Substitutions in a minibinder against a bacterial protein-tyrosine-phosphatase

The target was a protein-tyrosine-phosphatase from the Terrabacteria group.

Target sequence: MSAPTPITVLFVCMGNICRSPMAEAVFRHLVQEAGLADRIVIDSAGTGGWHAGEPPHRGTLAVLQRHGISADGQVARQITKADFANFTYIVAMDADNLRDLRMHDPRGCRTRLLLDYAPTTRTREVPDPYYSGGFDEVYALVTAGCQGLLAEIRREHGF

Starting binder sequence: SQEQIEDIEWEIGMIEMLTSFLIRFTKKYLKAVRAGDEKLAKVFKQLVKWVIKQLKKHTKELIKLIKEYLQ

Backbone model:
């Protein structure tokens, strides 16, 4: 018998430099602390490709560093056809991201909002900090969503 | 073939998404121009140009795929 198929999680925002790389880094950190790093594959991508090749935004890196979380090796990229075949959990940051993703997944079977996994938050969307800032608020929302996502994955897959 | 259908469907989804970007970024560009925000207008101008280029590419690919499929 081969090793169990890993659980695959893709975080998606528009540019893949602020919110989705933050979510990737935070979720990777939580998965590592839970001892599940060899069971869960994590990545991020953008609906748009104009930042492809860039590192995460300085504001994202700064907030992650203050919390002791690594974003090493993260580079922006656009989502591909292969991502919809390869990722079971495709997680959007806001309603615009979700709408864009559902143009490739019109039945909505594979895509959900991050904050759907944190139903007690007052907002359903992670705001875009690119123009107005607010990276600390984004970090708090992202962390809440990632905690709920990990709890759902553990419940669904028996971890 | 099923692969041809999937490729056509992917290109349709890309065109729908790129059209949505074109509309949203053009609106933001015009809003920035009216506000006199030259830095922001330049950002959305570059994004609009990028989207137009991608839309031309994917439209050409979709047309090619449809022609092949209808043969």
């Amino acid at each position: 018998m081969s090793a169990p198929t890993p659980i695959t999680v893709l975080f998606v925002c528009m540019g893949n430099i602020c919110r989705s790389p933050m979510a990737e880094a935070v979720f990777r950190h939580l998965v590592q602390e839970a001892g599940l790093a060899d069971r869960i594959v994590i990545d991020s991508a953008g609906t748009g490709g104009w930042h492809a090749g860039e590192p995460p935004h300085r504001g994202t890196l700064a907030v992650l560093q203050r919390h002791g979380i690594s974003a090493d090796g993260q580079v922006a990229r656009q989502i591909t056809k292969a991502d919809f075949a390869n990722f079971t959990y495709i997680v959007a940051m806001d309603a615009d991201n979700l709408r864009d993703l559902r143009m490739h997944d019109p039945r909505g079977c594979r895509t959900r909002l991050l904050l759907d996994y944190a139903p007690t938050t007052r907002t359903r969307e992670v705001p875009d900090p690119y123009y107005s800032g607010g990276f600390d608020e984004v970090y708090a929302l992202v962390t809440a969503g990632c905690q709920g996502l990990l709890a759902e994955i553990r419940r669904e897959h028996g971890f | 073939s099923q692969e041809q259908i999937e490729d056509i469907e992917w290109e349709i989804g890309m065109i729908e998404m790129l059209t949505s970007f074109l509309i949203r970024f053009t609106k933001k560009y015009l809003k920035a121009v009216r506000a006199g925000d030259e830095k922001l207008a330049k950002v959305f101008k570059q994004l609009v140009k990028w989207v137009i280029k991608q839309l031309k590419k994917h439209t050409k690919e979709l047309i090619k795929l449809i022609k092949e499929y209808l043969q």

Every structure and outcome here was computed, and none was measured in a binding experiment.

Round 1 made two substitutions in the binder, M14W in helix 1 and F44M in helix 2. The methionine had rested against target H104, and the phenylalanine against target Y131. The pair ranked far lower than the starting design, which remained the incumbent. Binder W14 reached target Q78 as well as H104, while M44 only grazed target Y131. Losing an aromatic pairing or adding too much bulk could each have been responsible.

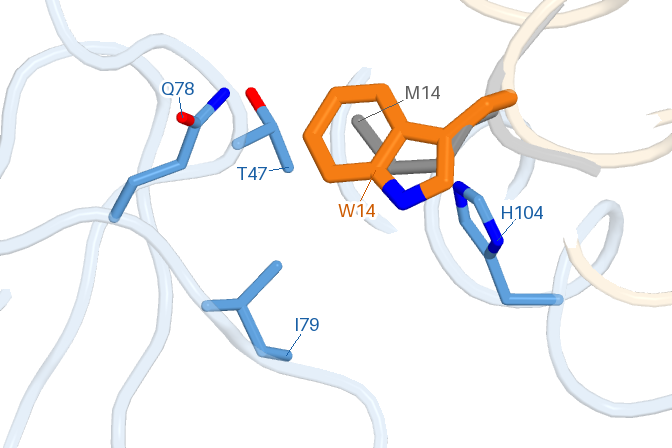
Binder M14W near target T47, Q78, I79 and H104, with the old side chain in gray, the new one in orange and target residues in blue. Dashes in these pictures mark polar contacts in a single prediction; the discussion ignores those that don't recur across predictions.

Round 2 combined D7L and M14L in helix 1, where D7 had formed a salt bridge with target K81 and M14 had touched target H104. This design was predicted to bind much more weakly. L7 found no lasting partner, and L14 only brushed target Q78 and H104. Binder E6 took over the salt bridge, so the shorter reach of leucine at 14 may have mattered, although the two effects could not be separated.

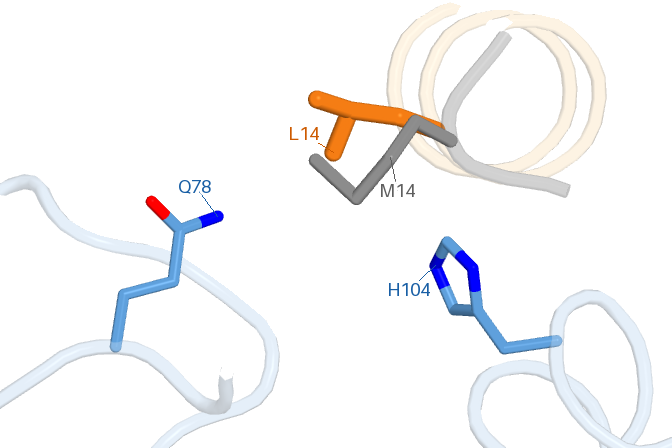
Binder M14L beside target Q78 and H104.

Round 3 tried V43K in helix 2, where the valine had made marginal contact with target Y131. The ranking hardly moved, and the starting design stayed. Lysine made the same glancing contact, which probably left little to gain or lose.

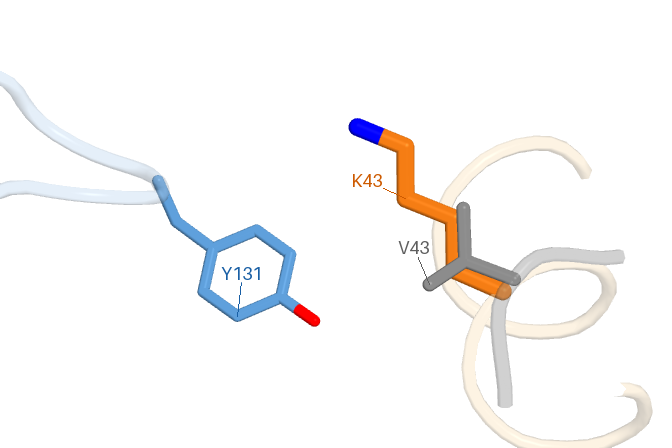
Binder V43K next to target Y131.

Round 4 introduced W10M in helix 1. The tryptophan had lain across target T80, K81, F84 and H104. The variant ranked far lower and was dropped. The binder could no longer be placed reliably on the target, which suggests that a slim, flexible side chain was a poor replacement for a broad ring on this patch.

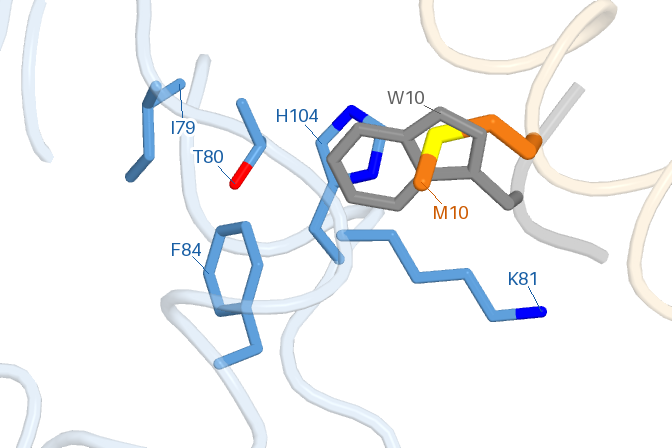
Binder W10M with target I79, T80, K81, F84 and H104.

Round 5 paired F21W in helix 1 with L47W in helix 2. Binder F21 had contacted target M14, T47, G48 and W50, and binder L47 had leaned on that same W50. Predicted binding was far worse, so neither was kept. With no dependable docking arrangement, there were no new contacts to interpret. Two larger rings may have crowded the same part of the target.

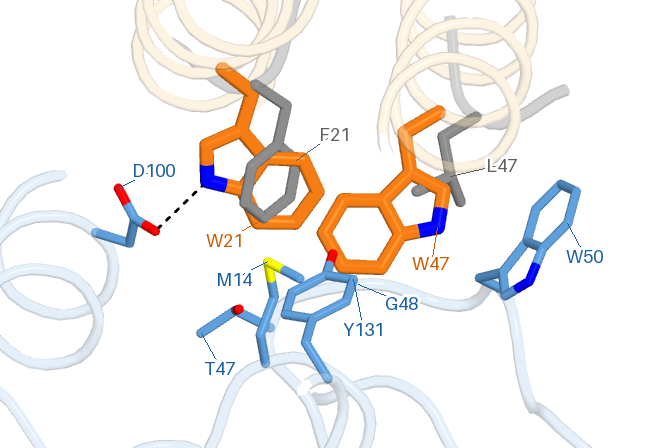
Binder F21W and L47W among target M14, T47, G48, W50, D100 and Y131.

Round 6 made the single substitution Q54D, at a helix 2 position that had no consistent contact with the target. It ranked higher and became the incumbent. The aspartate hydrogen-bonded to the backbone of target G49 and to target Q78, and lay against target W50. Along helix 1, contacts formed with target Q78, I79 and K81, while others with target G48, W50 and M103 lapsed. A short carboxylate is a good hydrogen-bond acceptor, and it likely tied helix 2 to two target loops at once.

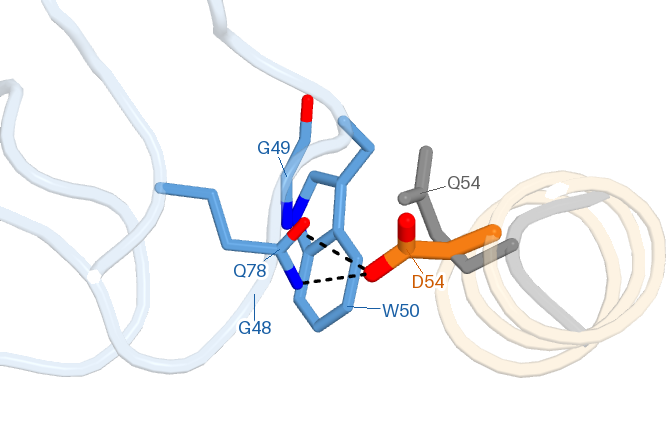
Binder Q54D near target G48, G49, W50 and Q78, with the old binder overlaid on the new pose.

Round 7 brought R24E in helix 1 and W50Y in helix 2. The arginine had formed a salt bridge with target D100 while sitting near the positive target R99, and the tryptophan had touched target W50 and H51. Predicted binding was essentially unchanged, and the incumbent stood. Y50 kept both aromatic neighbours, E24 had no stable partner, and binder F21 left target T47. Relief from charge repulsion may have offset the lost salt bridge.

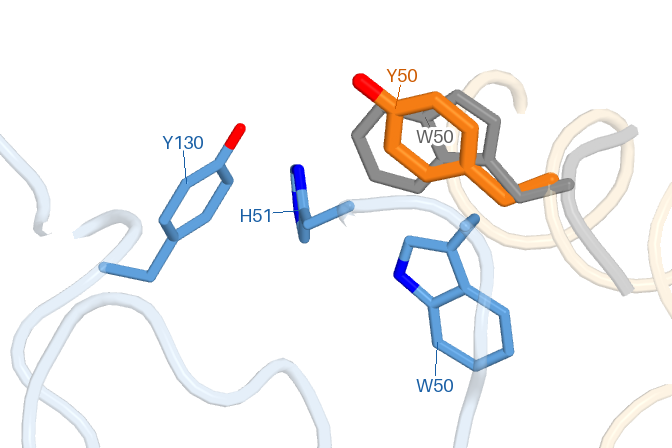
Binder W50Y with target W50, H51 and Y130.

Round 8 put G13T in helix 1 together with V43K. The glycine backbone had hydrogen-bonded to target H104, and the valine by now rested on target Y131. The design was predicted to bind more tightly, and both substitutions were carried forward. T13 sat against target M103 and H104, K43 stayed on target Y131, and binder M14 gained target I79. Because V43K alone had been neutral in the starting design, threonine was the likelier contributor, perhaps by filling space that glycine left empty.

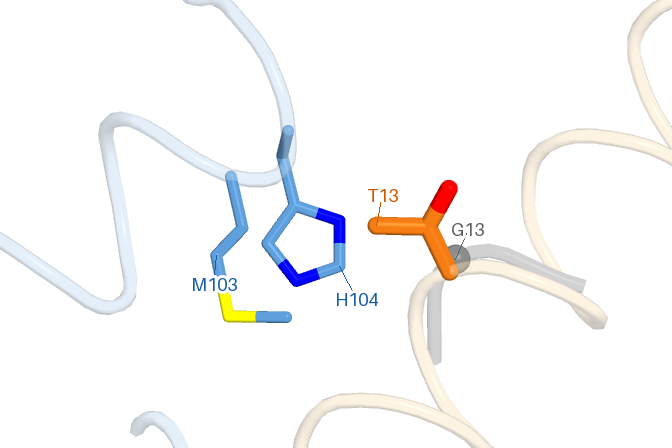
Binder G13T beside target M103 and H104.

Round 9 tested M14S and K43D. Binder M14 had spanned target Q78, I79 and H104, and K43 had lain along target Y131. The result ranked far below the incumbent. S14 kept only a faint contact with target H104, as did D43 with target Y131, and several other contacts shifted, with binder W10 losing target I79. Both replacements were short and polar, so the loss of nonpolar surface at two sites was a plausible cause.

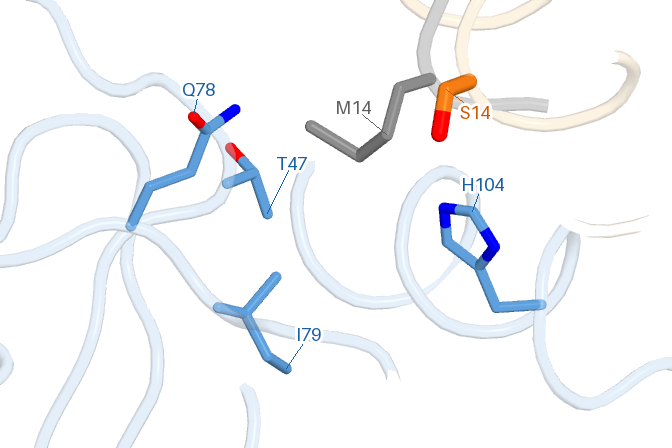
Binder M14S near target T47, Q78, I79 and H104.

Round 10 tried W10F, where the tryptophan had covered target I79, T80, K81, F84 and H104. It ranked about level with the incumbent and was not adopted. Phenylalanine held all of those contacts except I79. Set beside W10M, this suggested that an aromatic ring mattered more here than the particular shape of tryptophan.

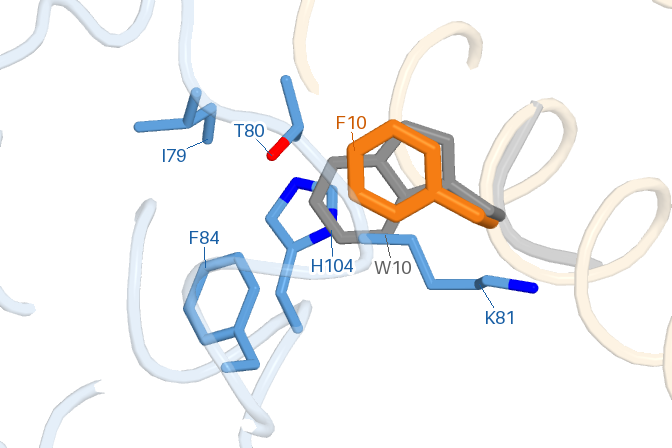
Binder W10F with target I79, T80, K81, F84 and H104.

Round 11 combined F25V in helix 1 with D54L. Binder F25 had touched target M14, while D54 had hydrogen-bonded to target G49 and Q78 and rested on target W50. The pair was predicted to bind far worse and was discarded. V25 fell out of regular contact, L54 retained only target W50, and binder M14 and M17 lost some packing. Leucine's side chain cannot form hydrogen bonds, which probably contributed, as may the loss of the ring at 25.

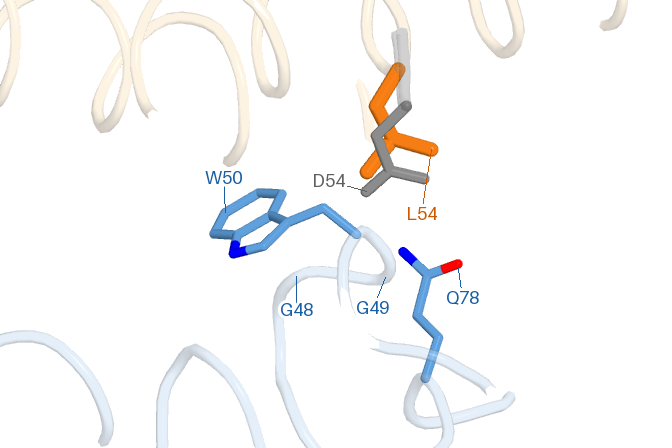
Binder D54L near target G48, G49, W50 and Q78.

Round 12 introduced L47H, replacing a leucine that now lay against target Y131. There was no appreciable change in rank, so leucine stayed. Histidine touched target W50, Y130 and Y131 and hydrogen-bonded to Y131, while binder M14 lost target I79. The cost of partly burying a polar ring may have cancelled the benefit of the added contacts.

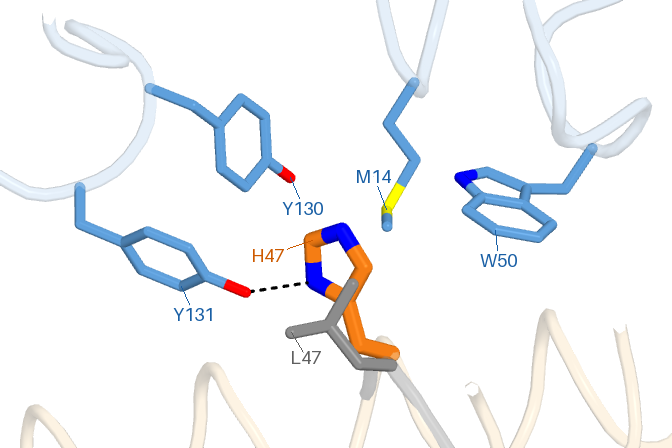
Binder L47H among target M14, W50, Y130 and Y131.

Round 13 made E3R in helix 1 and Q46N in helix 2. The old residues had only skimmed target K81 and Y131, respectively. The design ranked lower and was set aside. Neither new residue held a contact, and such small changes explained the result poorly. Swapping a negative charge for a positive one near target K81 was one possible cause.

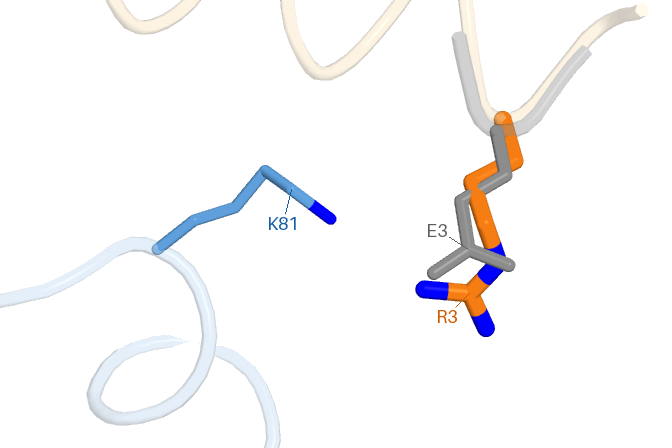
Binder E3R and target K81.

Round 14 paired M14Q with K43W. The methionine had nestled against target Q78, I79 and H104, and the lysine against target Y131. Much weaker binding was predicted, leaving the incumbent in place. Q14 hydrogen-bonded to target Q78 and H104, W43 covered target Y130 and Y131, and binder K39 and L40 also engaged that Y131. However, binder D54 lost its hold on target G49, W50 and Q78. The new interactions apparently could not make up for that loss and the missing methionine packing.

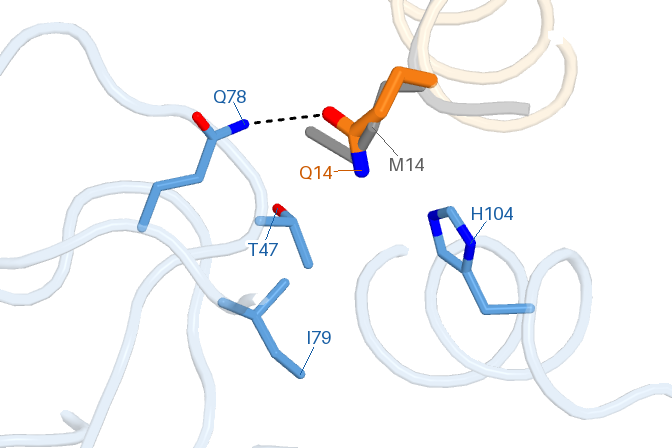
Binder M14Q near target T47, Q78, I79 and H104.

Round 15 tested W10E and F25Q. Binder W10 had covered the target patch around K81 and F84, and F25 had met target M14. This variant ranked lower and was not kept. E10 contacted only target K81, including a hydrogen bond to its backbone, and Q25 just reached target D96. Binder D7 lost its salt bridge to target K81, while binder K28 gained one to target D96. Removing two aromatic faces was the likely cost, perhaps softened by the new polar contacts.

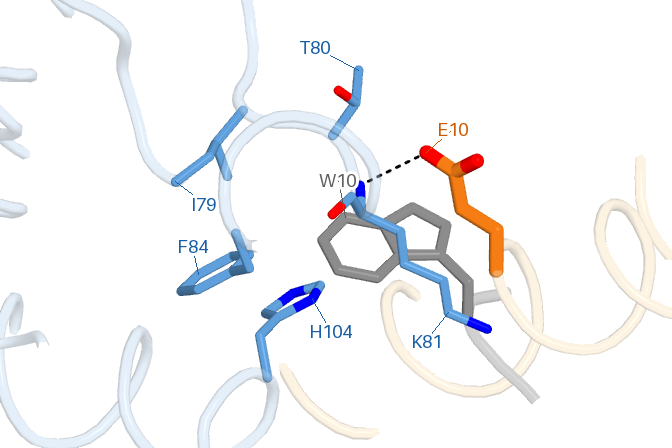
Binder W10E with target I79, T80, K81, F84 and H104.

Round 16 combined F21M and D54S. Binder F21 had touched target M14, T47, W50 and D100, and D54 had linked target G49, W50 and Q78. The design was predicted to bind worse, and the incumbent held. M21 contacted only target T47, S54 had no persistent partner, and binder M14 slipped off target Q78 and I79. Serine was probably too short to reproduce the aspartate's hydrogen bonds, though this round alone could not apportion the loss.

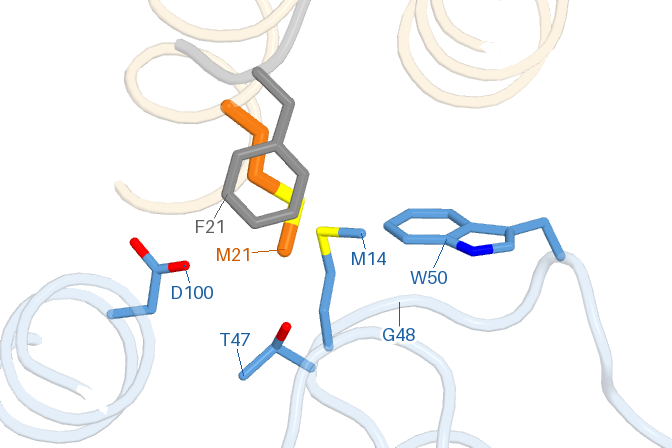
Binder F21M among target M14, T47, G48, W50 and D100.

Round 17 combined F21M and K43Y. The phenylalanine again started against target M14, T47, W50 and D100, and the lysine against target Y131. The pair ranked higher and took over as incumbent. M21 lay on target T47 and D100, and Y43 on target Y130 and Y131. Binder M17 also gained target I79, binder L47 gained target M14, and the binder L40 backbone hydrogen-bonded to target Y131. Aromatic packing on the two target tyrosines may have helped, but neither substitution was tested alone. The result also pointed to D54S as the likelier liability in round 16.

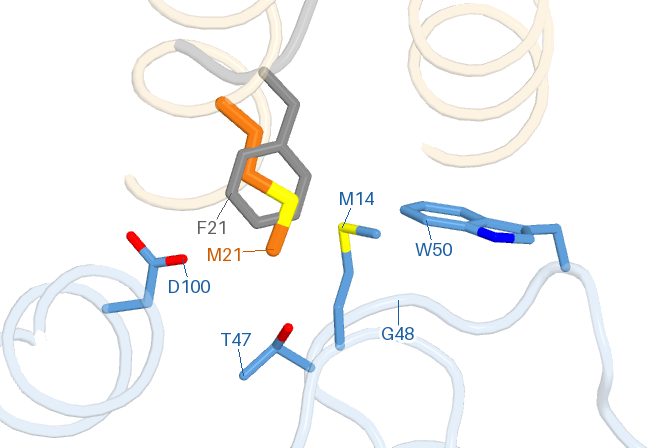
Binder F21M shown with target M14, T47, G48, W50 and D100.

Round 18 tried F25W and L47F, at two positions that had both rested on target M14. Predicted binding stayed about the same, and neither was adopted. Both rings kept that contact, and F47 added target Y130. Meanwhile, binder M21 moved from target T47 to target M14 and W50, and binder L40 lost its hydrogen bond. The extra bulk seemed to trade one set of contacts for another.

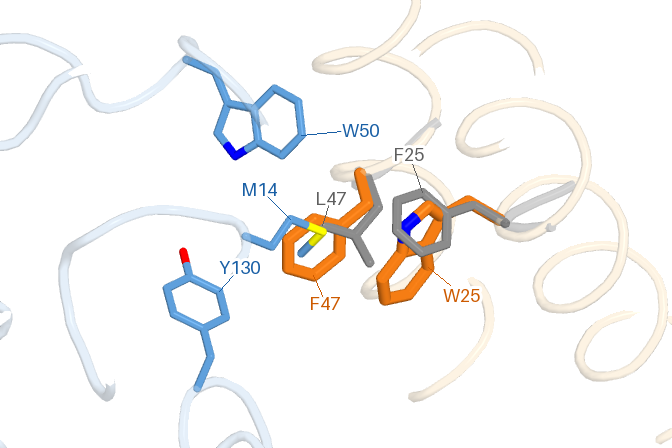
Binder L47F and F25W near target M14, W50 and Y130.

Round 19 made M17K in helix 1 and K39L in helix 2. The methionine had touched target T47, I79, D100 and M103, and the lysine target Y131. The design ranked lower than the incumbent. K17 hydrogen-bonded to the target T47 backbone and kept the old neighbours except I79, while L39 stayed on target Y131. Binder M14 also lost target I79, and binder R24 lost its salt bridge to target D100. A charge in this closely packed site may have been costly to bury and may have competed with the arginine.

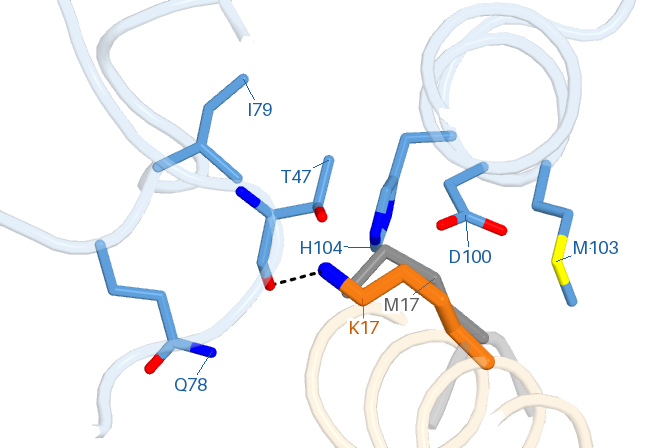
Binder M17K among target T47, Q78, I79, D100, M103 and H104.

The best design overall came from round 17. It carried G13T, F21M, V43Y and Q54D relative to the start, ranked far higher than the start, and had a confidently predicted interface.

Final binder sequence: SQEQIEDIEWEITMIEMLTSMLIRFTKKYLKAVRAGDEKLAKYFKQLVKWVIKDLKKHTKELIKLIKEYLQ

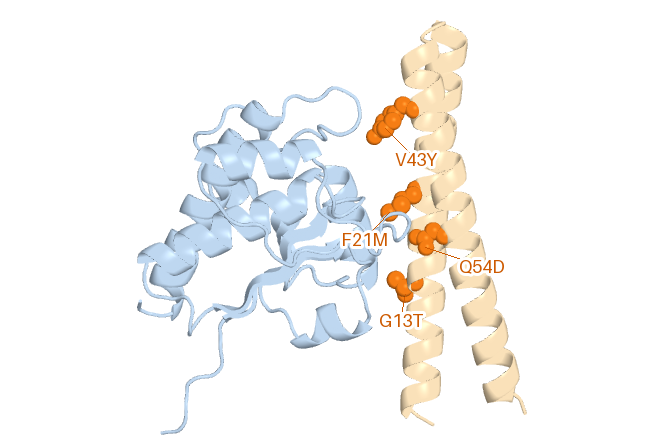
The whole final complex, with the target in pale blue, the binder in pale orange and side chains that differ from the start as orange spheres.

On helix 1, the predictions favored an aromatic residue at binder position 10, either tryptophan or phenylalanine, over target T80, K81, F84 and H104. Next to it they favored threonine at 13 against target M103 and H104, and methionines at 14 and 17 around target I79. Every design that replaced binder M14 ranked far lower, although each carried a second substitution. Position 21 accommodated methionine or phenylalanine, and 25 accommodated phenylalanine or tryptophan. Acidic residues faced target K81, and basic ones faced target D96 and D100, although binder R24 appeared replaceable.

On helix 2, the predictions favored aspartate at 54, hydrogen-bonded to target G49 and Q78, which was the one gain from a lone substitution. They also favored an aromatic residue at 50 and, in company with binder M21, tyrosine at 43 against target Y130 and Y131. The changes to avoid, judging mostly from paired substitutions, were removing the ring at 10 or 25, putting polar residues at 14 or 17, placing tryptophan at both 21 and 47, and giving up the hydrogen bonds of binder D54.